# Designing a minibinder against a TonB C-terminal domain

The target is a TonB C-terminal domain-containing protein from Pseudomonadota.

Target sequence: MPSSDAAYLNNPKPAYPAISKRMGEQGKVVLRVLISADGLPQKVEISQSSGFDRLDRQAQEAVMRWRFVPGKRNGIPESMWNLVPVNFVLE

Starting binder: SPEEAERERLMLEFVRLFWEIMDAHHAGAPIADVFKIYQKFRGVAEKLGLSDEFVHQVMAGNNAELDRRLDAALREAQQ

Structure prediction before any mutation:
Amino acid sequence: MPSSDAAYLNNPKPAYPAISKRMGEQGKVVLRVLISADGLPQKVEISQSSGFDRLDRQAQEAVMRWRFVPGKRNGIPESMWNLVPVNFVLE
Amino acid sequence: SPEEAERERLMLEFVRLFWEIMDAHHAGAPIADVFKIYQKFRGVAEKLGLSDEFVHQVMAGNNAELDRRLDAALREAQQ
């Protein structure tokens, strides 16, 4: 019934590193994530770097701790690569 | 294979539309205009077989307030 209740799938967003905030570092990271049929991130690779290692590593580390609902092929959960974009922008 | 190429194309389109949403919002576009892009984004996610939860994680992981507004707008449009 509460199928949209994100509490049990509440993955913390990647924190903006304090050093990166102070240095004004911003960028777009695209992660390539292998998500198992059970929703576990098996591999998290940088597909497109932000241009700053600190931001890239932060995104990668955070997403490795995420839990996903697996992708489906013909209605059947299976292991799949997905792209996960992460935007680091200062306000 | 053609299937692999199509999936790759859709994944790149998913990212492209995501950036378009974030860029439009950052530029101060009205929520209604961002929502039009969001609808296309959700359509591509559906073709990829991505769950609503996955899309929510990607959106909220970048801008939780925008996620709430667009998700609410989507639910209203579907009723």

All structures and binding effects described here are computed, and none has been measured.

## Binder positions 7, 19 and 54

Trial 1 makes the binder edits E3R, R7K and F54H, which together are predicted to weaken binding. Position 3 lies clear of the target either way. Arg7, in helix 1, hydrogen-bonds to target Asn82 and the Trp81 backbone, whereas lysine only grazes that region. Phe54, in helix 3, rests against target Ile35, Phe68, Asn82 and Val84, and the smaller, more polar histidine keeps only Phe68. Either substitution could be responsible. The starting design remains the parent, the running best on which each trial is built.

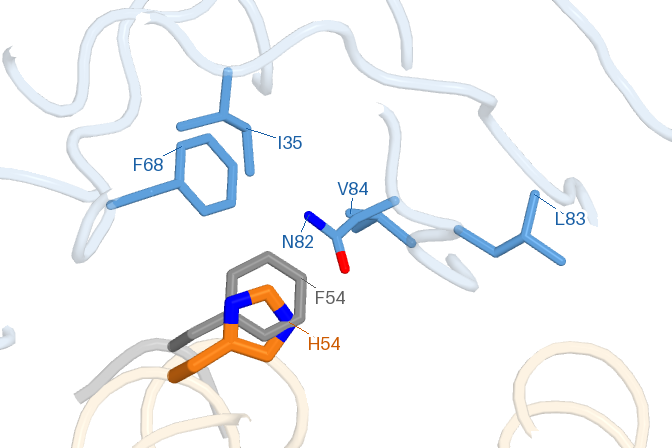
F54H beside target Ile35, Phe68, Asn82 and Val84, with the old side chain gray, the new one orange and target residues blue. Only one of the repeated predictions is pictured each time, with dashes for its possible hydrogen bonds; some don't hold up in repeat predictions, and the text doesn't count them.

Trial 2, W19I, gives a poorer predicted binder and is discarded. Trp19 in helix 1 spreads across the target's strands, covering Lys28, Val30, Pro85, Val86 and Asn87. Of these, isoleucine reaches only Lys28. It is hydrophobic too, but its short, branched shape probably cannot cover the surface as a flat ring does.

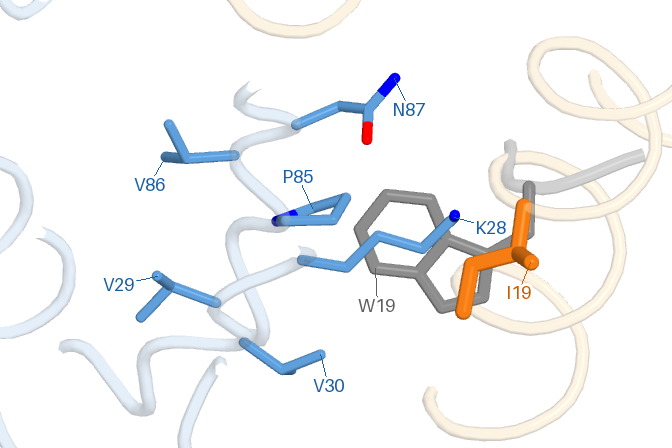
W19I with target Lys28, Val30, Pro85, Val86 and Asn87.

Trial 3, W19F, is predicted to strengthen binding and becomes the parent. Phenylalanine keeps target Lys28, Val30, Pro85 and Asn87, giving up only Val86. Binder His26 also meets target Val89, but it did so in both poorer variants as well. The contacts do not explain the gain, though the smaller ring may cover this patch with an easier fit.

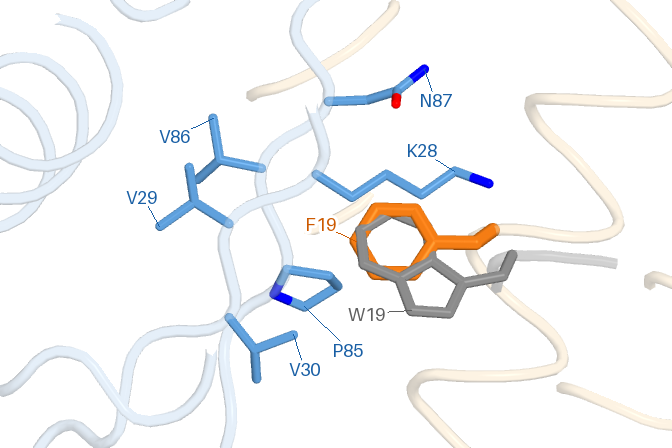
W19F with target Lys28, Val30, Pro85, Val86 and Asn87.

In trial 4, R7Q, F18Y and F54Q yield a design far inferior by the score, and none is kept. Gln7 lacks arginine's hydrogen bond to the target Trp81 backbone, while Tyr18 in helix 1 meets target Pro85 just as phenylalanine did. Gln54 abandons target Ile35, Phe68 and Asn82 for the loop residue Val69, bonding to its backbone. Binder Asn62 also loses its bond to the target Asn87 backbone. A new polar contact seems a poor exchange for the ring, although the edits cannot be separated.

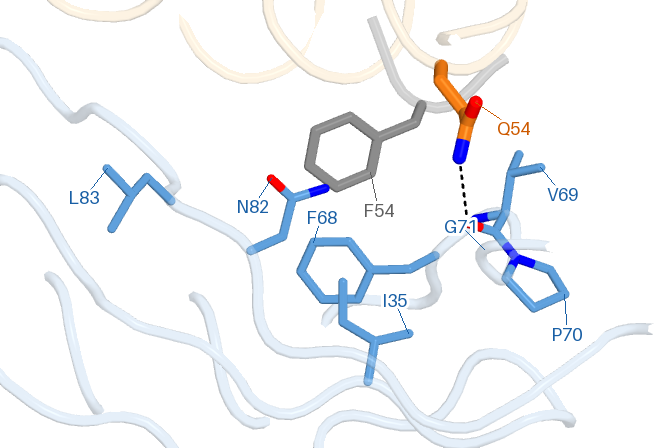
F54Q with target Ile35, Phe68, Val69 and Asn82.

Trial 5 combines L12H, V15A and F54Y and is predicted to be harmless, though no better, so the parent stands. In helix 1, His12 settles against target Leu83, while Ala15 lets go of it and retains Val30. Tyr54 preserves the contacts with target Ile35, Phe68 and Asn82 and adds a hydrogen bond to the Leu83 backbone. Binder Glu8 gains a salt bridge to target Arg32. Gains and losses may cancel, but tyrosine appears to be tolerated at position 54.

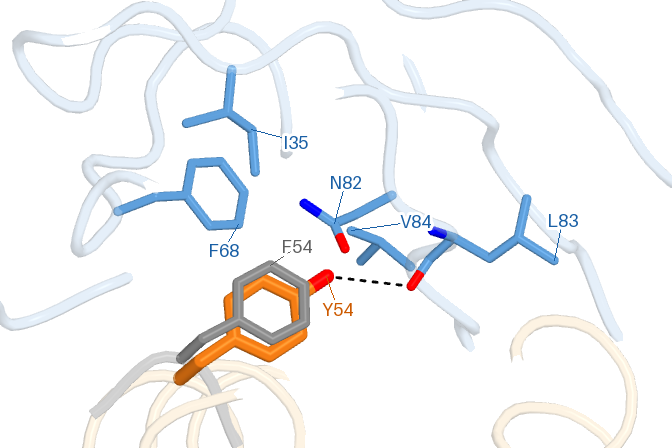
F54Y with target Ile35, Phe68, Asn82 and Leu83.

## Helix 1 near target Leu83, and helix 2

Trial 6, with M11Q, L12E and F14W, produces a better predicted binder, and all three edits are carried forward. Gln11 lies against target Leu83 as methionine did, now offering an amide beside the strand's backbone. Leu12 only brushed Leu83, and glutamate makes no lasting contact. Trp14 rests on target Pro85, which the smaller phenylalanine hardly reached. The design improves even though binder Arg7 loses its bond to target Trp81. The larger ring may help, but no edit is tested alone.

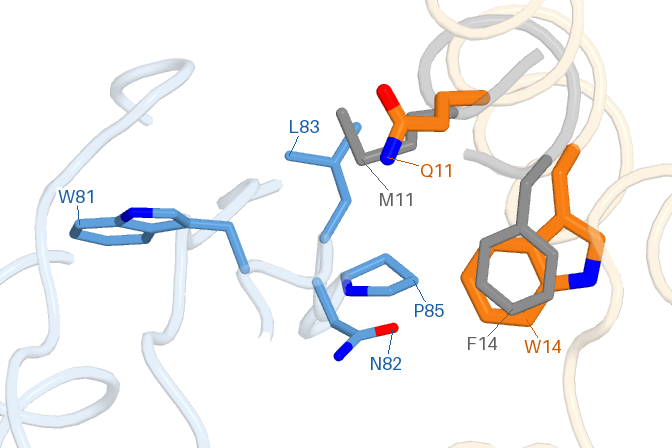
M11Q and F14W with target Trp81, Asn82, Leu83 and Pro85.

Trial 7, L48I, leaves predicted binding essentially unchanged and is not adopted. Neither side chain engages the target from this position in helix 2. Elsewhere, binder Arg7 and Gln11 bond to the backbone of target Trp81 and Leu83 respectively, and binder Val15 reaches target Pro85. Such contacts can evidently come and go between models with little consequence.

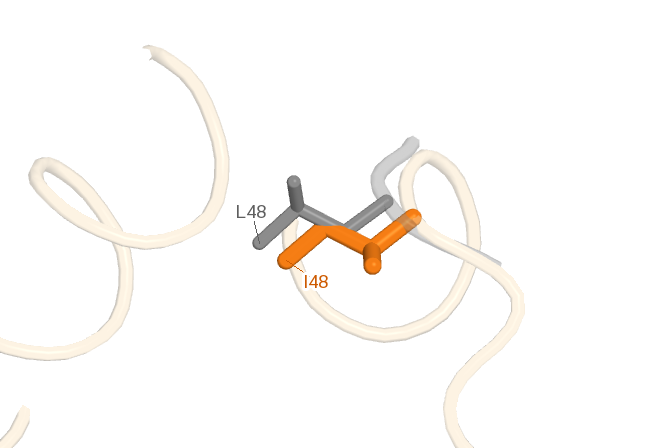
L48I, with no target residue near enough to draw.

## The rings around target Pro85 and Phe68

For trial 8, the edits F18Y, F54L and A60K are predicted to be very harmful, and the parent is retained. Tyr18 still meets target Pro85. Lys60 in helix 3 skims target Lys13, where alanine skimmed Asn11. Leu54 holds only Phe68 out of phenylalanine's target partners. Binder Gln57 trades target Arg67 and Phe68 for a bond to Asn11, and binder Asn62 loses its bond to the target Pro85 backbone. These shifts suggest that helix 3 is seated differently.

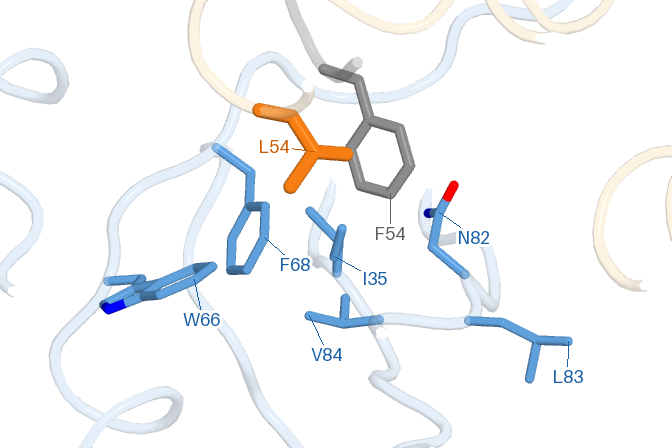
F54L with target Ile35, Phe68, Asn82 and Val84.

Trial 9 introduces Q11I, F19W and F54M, giving a much poorer predicted binder that is set aside. Ile11 keeps target Leu83, Trp19 regains Val86, and Met54 keeps Ile35, Phe68 and Asn82 but loses Val84. Binder Trp14 slips off target Pro85. These modest changes do not account for so large a drop, although trial 3 has already favored phenylalanine over tryptophan at position 19.

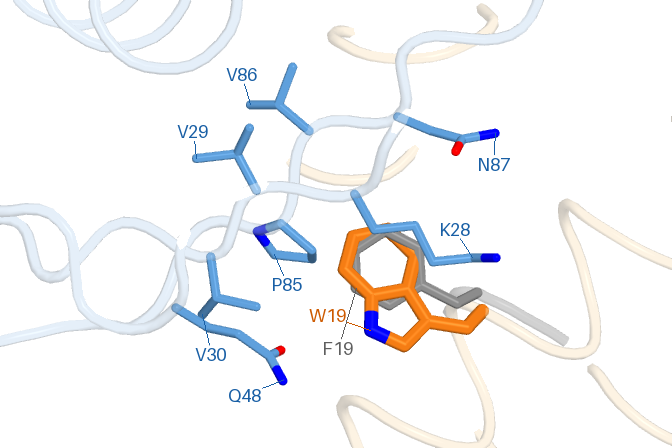
F19W with target Lys28, Val30, Pro85, Val86 and Asn87.

In trial 10, F19S, D23R and F54I are predicted to weaken binding severely and are rejected. The variant cannot be placed reliably on the target, so only the parent's contacts can guide interpretation. The edits remove the rings at binder positions 19 and 54. They also replace Asp23, the helix 1 residue that forms a salt bridge with target Lys28, with a positive side chain that could repel the lysine.

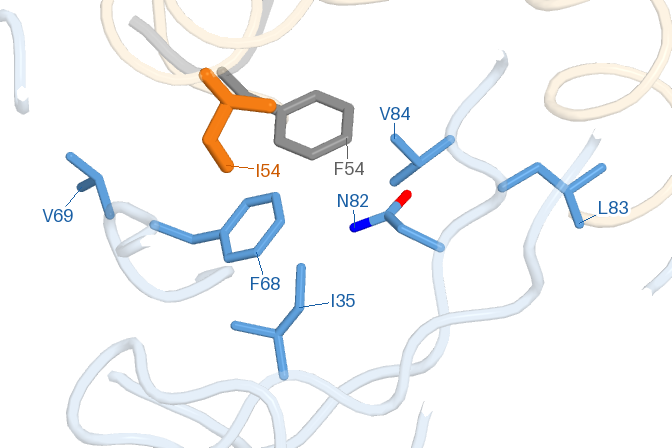
F54I with target Ile35, Phe68, Asn82 and Val84.

Trial 11 enlarges three side chains through V15I, F18W and G61M. The result is inferior by the score and is dropped. Ile15 adds target Pro85 to Val30 and Leu83, and Trp18 extends from Pro85 to Val86 and Asn87. Met61 in helix 3 leans on target Trp66, which glycine only approached. However, binder Trp14 and Asn62 lose target Pro85, and binder Met22 loses target Asn87. The extra bulk may displace neighbors that were already well placed.

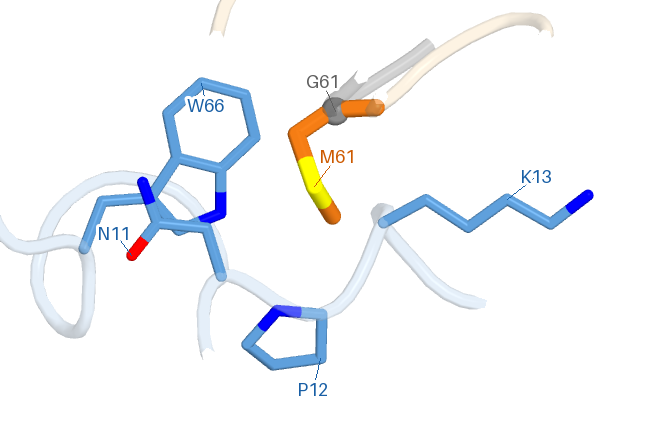
G61M with target Asn11, Pro12, Lys13 and Trp66.

Trial 12 makes F54M alone, which is predicted to be harmful, so Phe54 stays. Methionine touches target Phe68 but loses Ile35, Asn82 and Val84. Backbone hydrogen bonds gained by binder Arg7 and Gln11 do not compensate. Since the edit is isolated, it suggests that a flexible hydrophobic chain is a poor substitute for a rigid aromatic ring here. The drop is smaller than in trial 9, implying that the other edits there contributed.

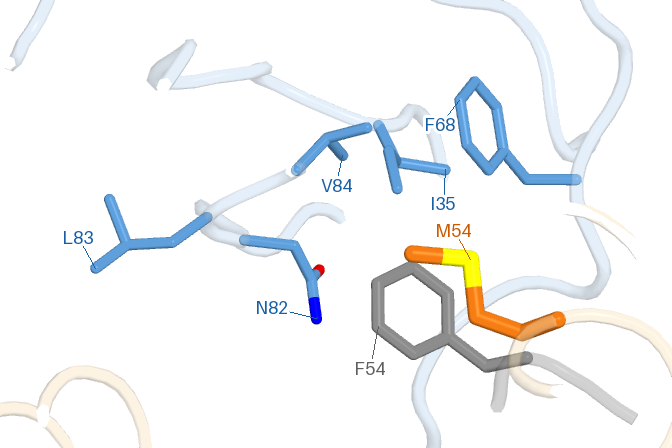
F54M with target Ile35, Phe68, Asn82 and Val84.

Trial 13, F18N, also gives a poorer predicted binder and is not kept. Asparagine still touches target Pro85, but binder Met22 loses target Asn87, and added hydrogen bonds from binder Arg7 and Gln11 fail to rescue the design. A small polar amide probably covers proline's nonpolar ring less well than phenylalanine does. Size alone is unlikely to be the rule, since the tyrosine and tryptophan variants also fared worse, albeit with other edits.

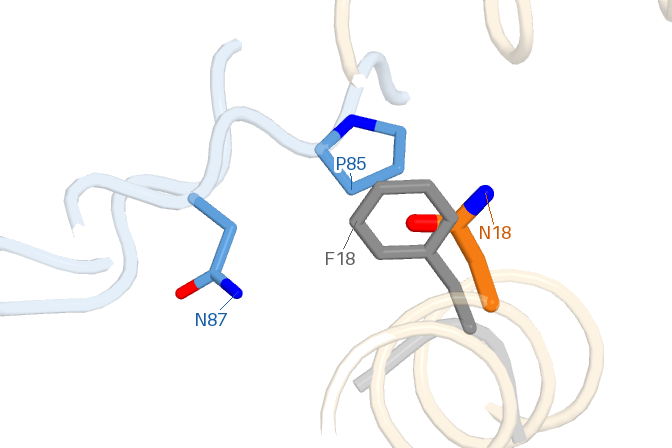
F18N with target Pro85 and Asn87.

## Helix 3 and the length of helix 1

Trial 14 brings together F54Y, V55I and A60G, all in helix 3. They are predicted to strengthen binding and form the new parent. Tyr54 rests on target Phe68 and hydrogen-bonds to Asn82, while giving up Ile35 and Val84. Position 55 stays away from the target, and Gly60 grazes target Asn11 as alanine did. Binder Arg7 gains bonds to target Trp81 and Asn82, and Gln11 to Trp81, although binder Trp14 leaves target Pro85. A ring with a hydroxyl plausibly suits this partly polar site, but tyrosine also featured in the neutral trial 5 and cannot take sole credit.

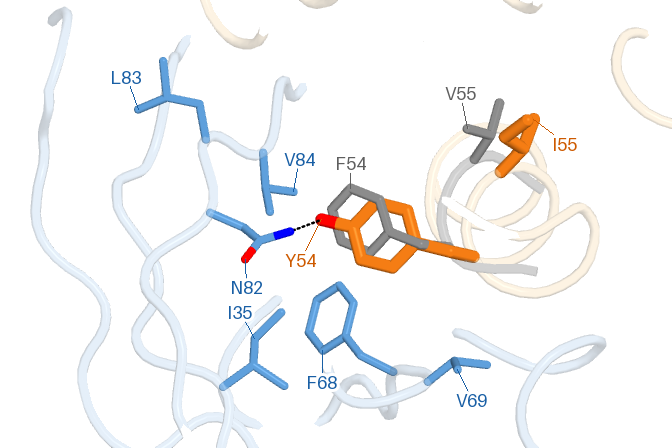
F54Y and V55I with target Ile35, Phe68, Asn82 and Val84.

Trial 15, A5E, is neutral by the score, so the parent is unchanged. Neither alanine nor glutamate reaches the target from this early part of helix 1, which may be why the added charge matters little. Binder Gln57 loses its contact with target Tyr8 at no evident cost.

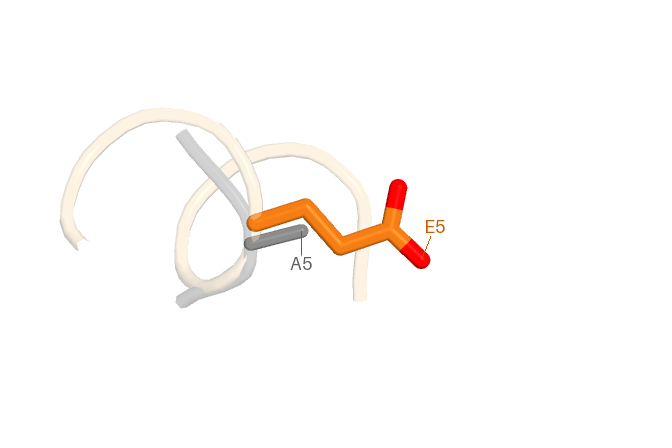
A5E, which has no target residue close enough to show.

With V15F, F18M and H26W, trial 16 yields a far poorer predicted binder, which is discarded. The model finds no trustworthy arrangement for the complex. In the parent, Val15 nestles among target Val30, Leu83 and Pro85, Phe18 covers Pro85, and His26 meets Val89. Larger rings at positions 15 and 26 might crowd the interface while position 18 loses its own ring, but the cause remains unresolved.

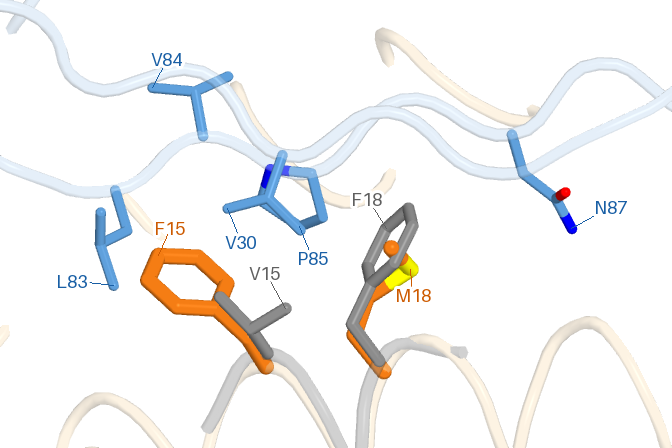
V15F and F18M with target Val30, Leu83, Pro85 and Asn87.

In trial 17, F18L, F19L and N62A are predicted to be very harmful and are not carried forward. Again the binding geometry is too uncertain to read. The edits remove two rings that flank target Pro85, along with the helix 3 amide that hydrogen-bonds to the backbone of target Pro85 and Asn87. Alanine's side chain cannot make those bonds, so this stretch of the target probably loses both nonpolar cover and polar partners.

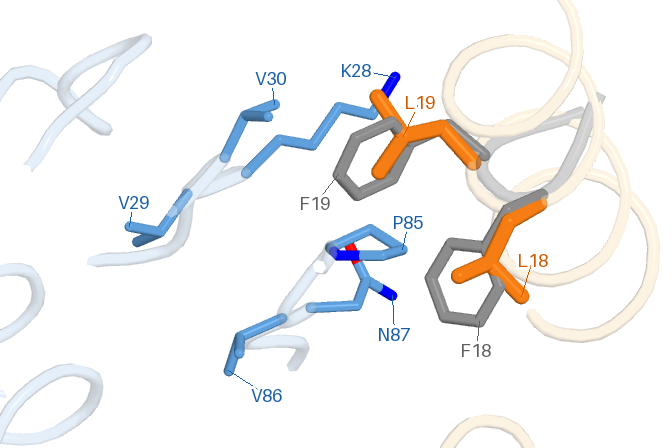
F19L and F18L, laid onto the parent's pose, with target Lys28, Val30, Pro85 and Asn87.

Trial 18 applies R7N, F19Y and D23M, which are predicted to weaken binding, and the parent stays. Tyr19 keeps all of phenylalanine's target partners, adds Val86, and hydrogen-bonds to the backbone of Val29 and Val86. However, the short Asn7 loses the bonds to target Trp81 and Asn82, and uncharged Met23 loses the salt bridge to target Lys28. Binder Gln11 also releases target Trp81 and Asn82. These losses may outweigh the gains, leaving tyrosine's own effect unknown.

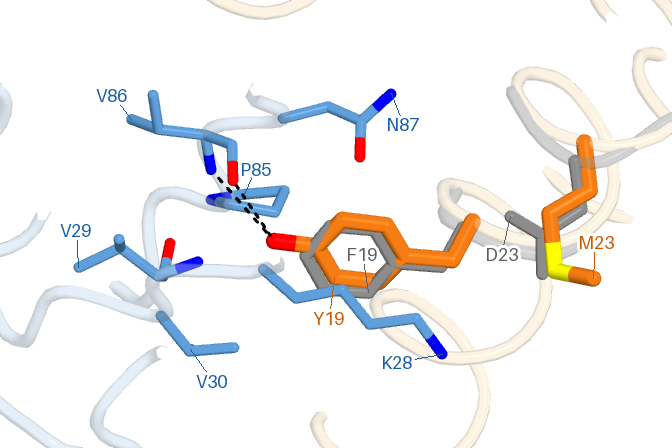
F19Y and D23M with target Lys28, Val29, Pro85 and Val86.

Trial 19, with R7H, Q57E and G60T, is far inferior by the score and is rejected. His7 makes neither of arginine's hydrogen bonds, and binder Gln11 loses its backbone bonds to target Trp81 and Leu83. Glu57 retains target Phe68 and a bond to Val69, but loses Tyr8, Asn11 and the Arg67 backbone. Unlike glutamine's amide, a carboxylate cannot donate a hydrogen bond to a backbone carbonyl, which may explain part of this. Thr60, like glycine, only skims target Asn11.

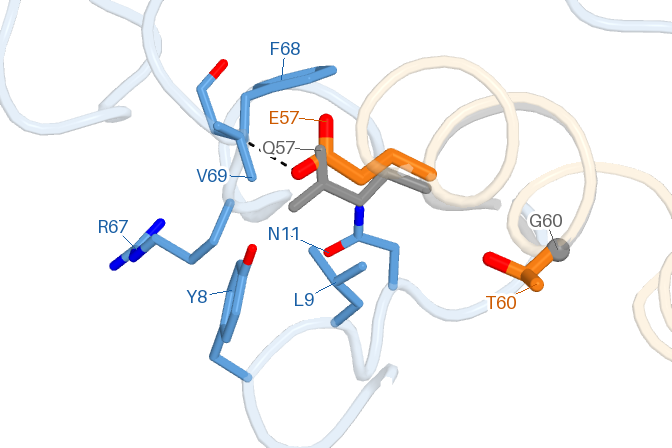
Q57E and G60T with target Tyr8, Asn11, Arg67, Phe68 and Val69.

## The resulting design

The best design comes from trial 14 and carries M11Q, L12E, F14W, W19F, F54Y, V55I and A60G. It is a much better predicted binder than the start, with a confidently modelled interface.

Final binder: SPEEAERERLQEEWVRLFFEIMDAHHAGAPIADVFKIYQKFRGVAEKLGLSDEYIHQVMGGNNAELDRRLDAALREAQQ

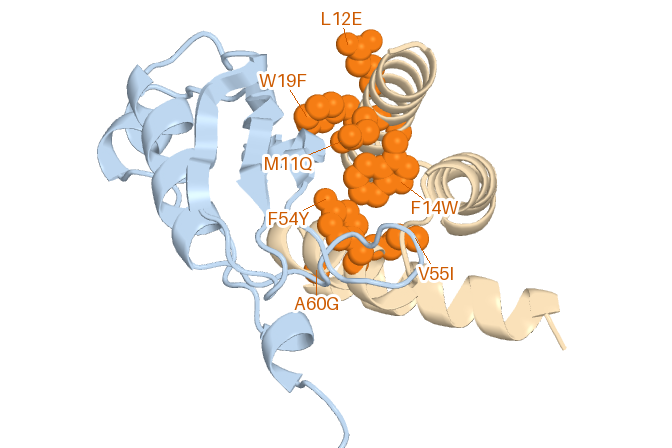
The whole final complex, with the target pale blue, the binder pale orange and side chains that differ from the start as orange spheres.

## What this target wants from a binder

The predictions favor aromatic rings at binder positions 18, 19 and 54. Phenylalanine at 19, over target Lys28, Val30, Pro85 and Asn87, outperforms tryptophan, which outperforms isoleucine. Phenylalanine is also preferred at 18, against target Pro85. Position 54, beside target Phe68 and Asn82, suits phenylalanine or tyrosine, and every design with another residue there fares worse.

Around these rings, the favored design uses polar side chains to engage the target's backbone: Arg7 and Gln11 along target Trp81 to Leu83, Gln57 at the Arg67 to Val69 loop, and Asn62 at Pro85 and Asn87. Binder Asp23 complements the charge of target Lys28, and a compact Val15 fits among target Val30, Leu83 and Pro85. The evidence for these choices is less direct, because each position was changed only alongside others.

The predictions argue against replacing the rings with aliphatic or small polar residues, removing those polar partners, or adding bulk at several close-fitting positions at once. Conservative or surface edits away from the target, as at binder positions 48 and 5, offer little, and extra contacts alone do not make a better predicted binder.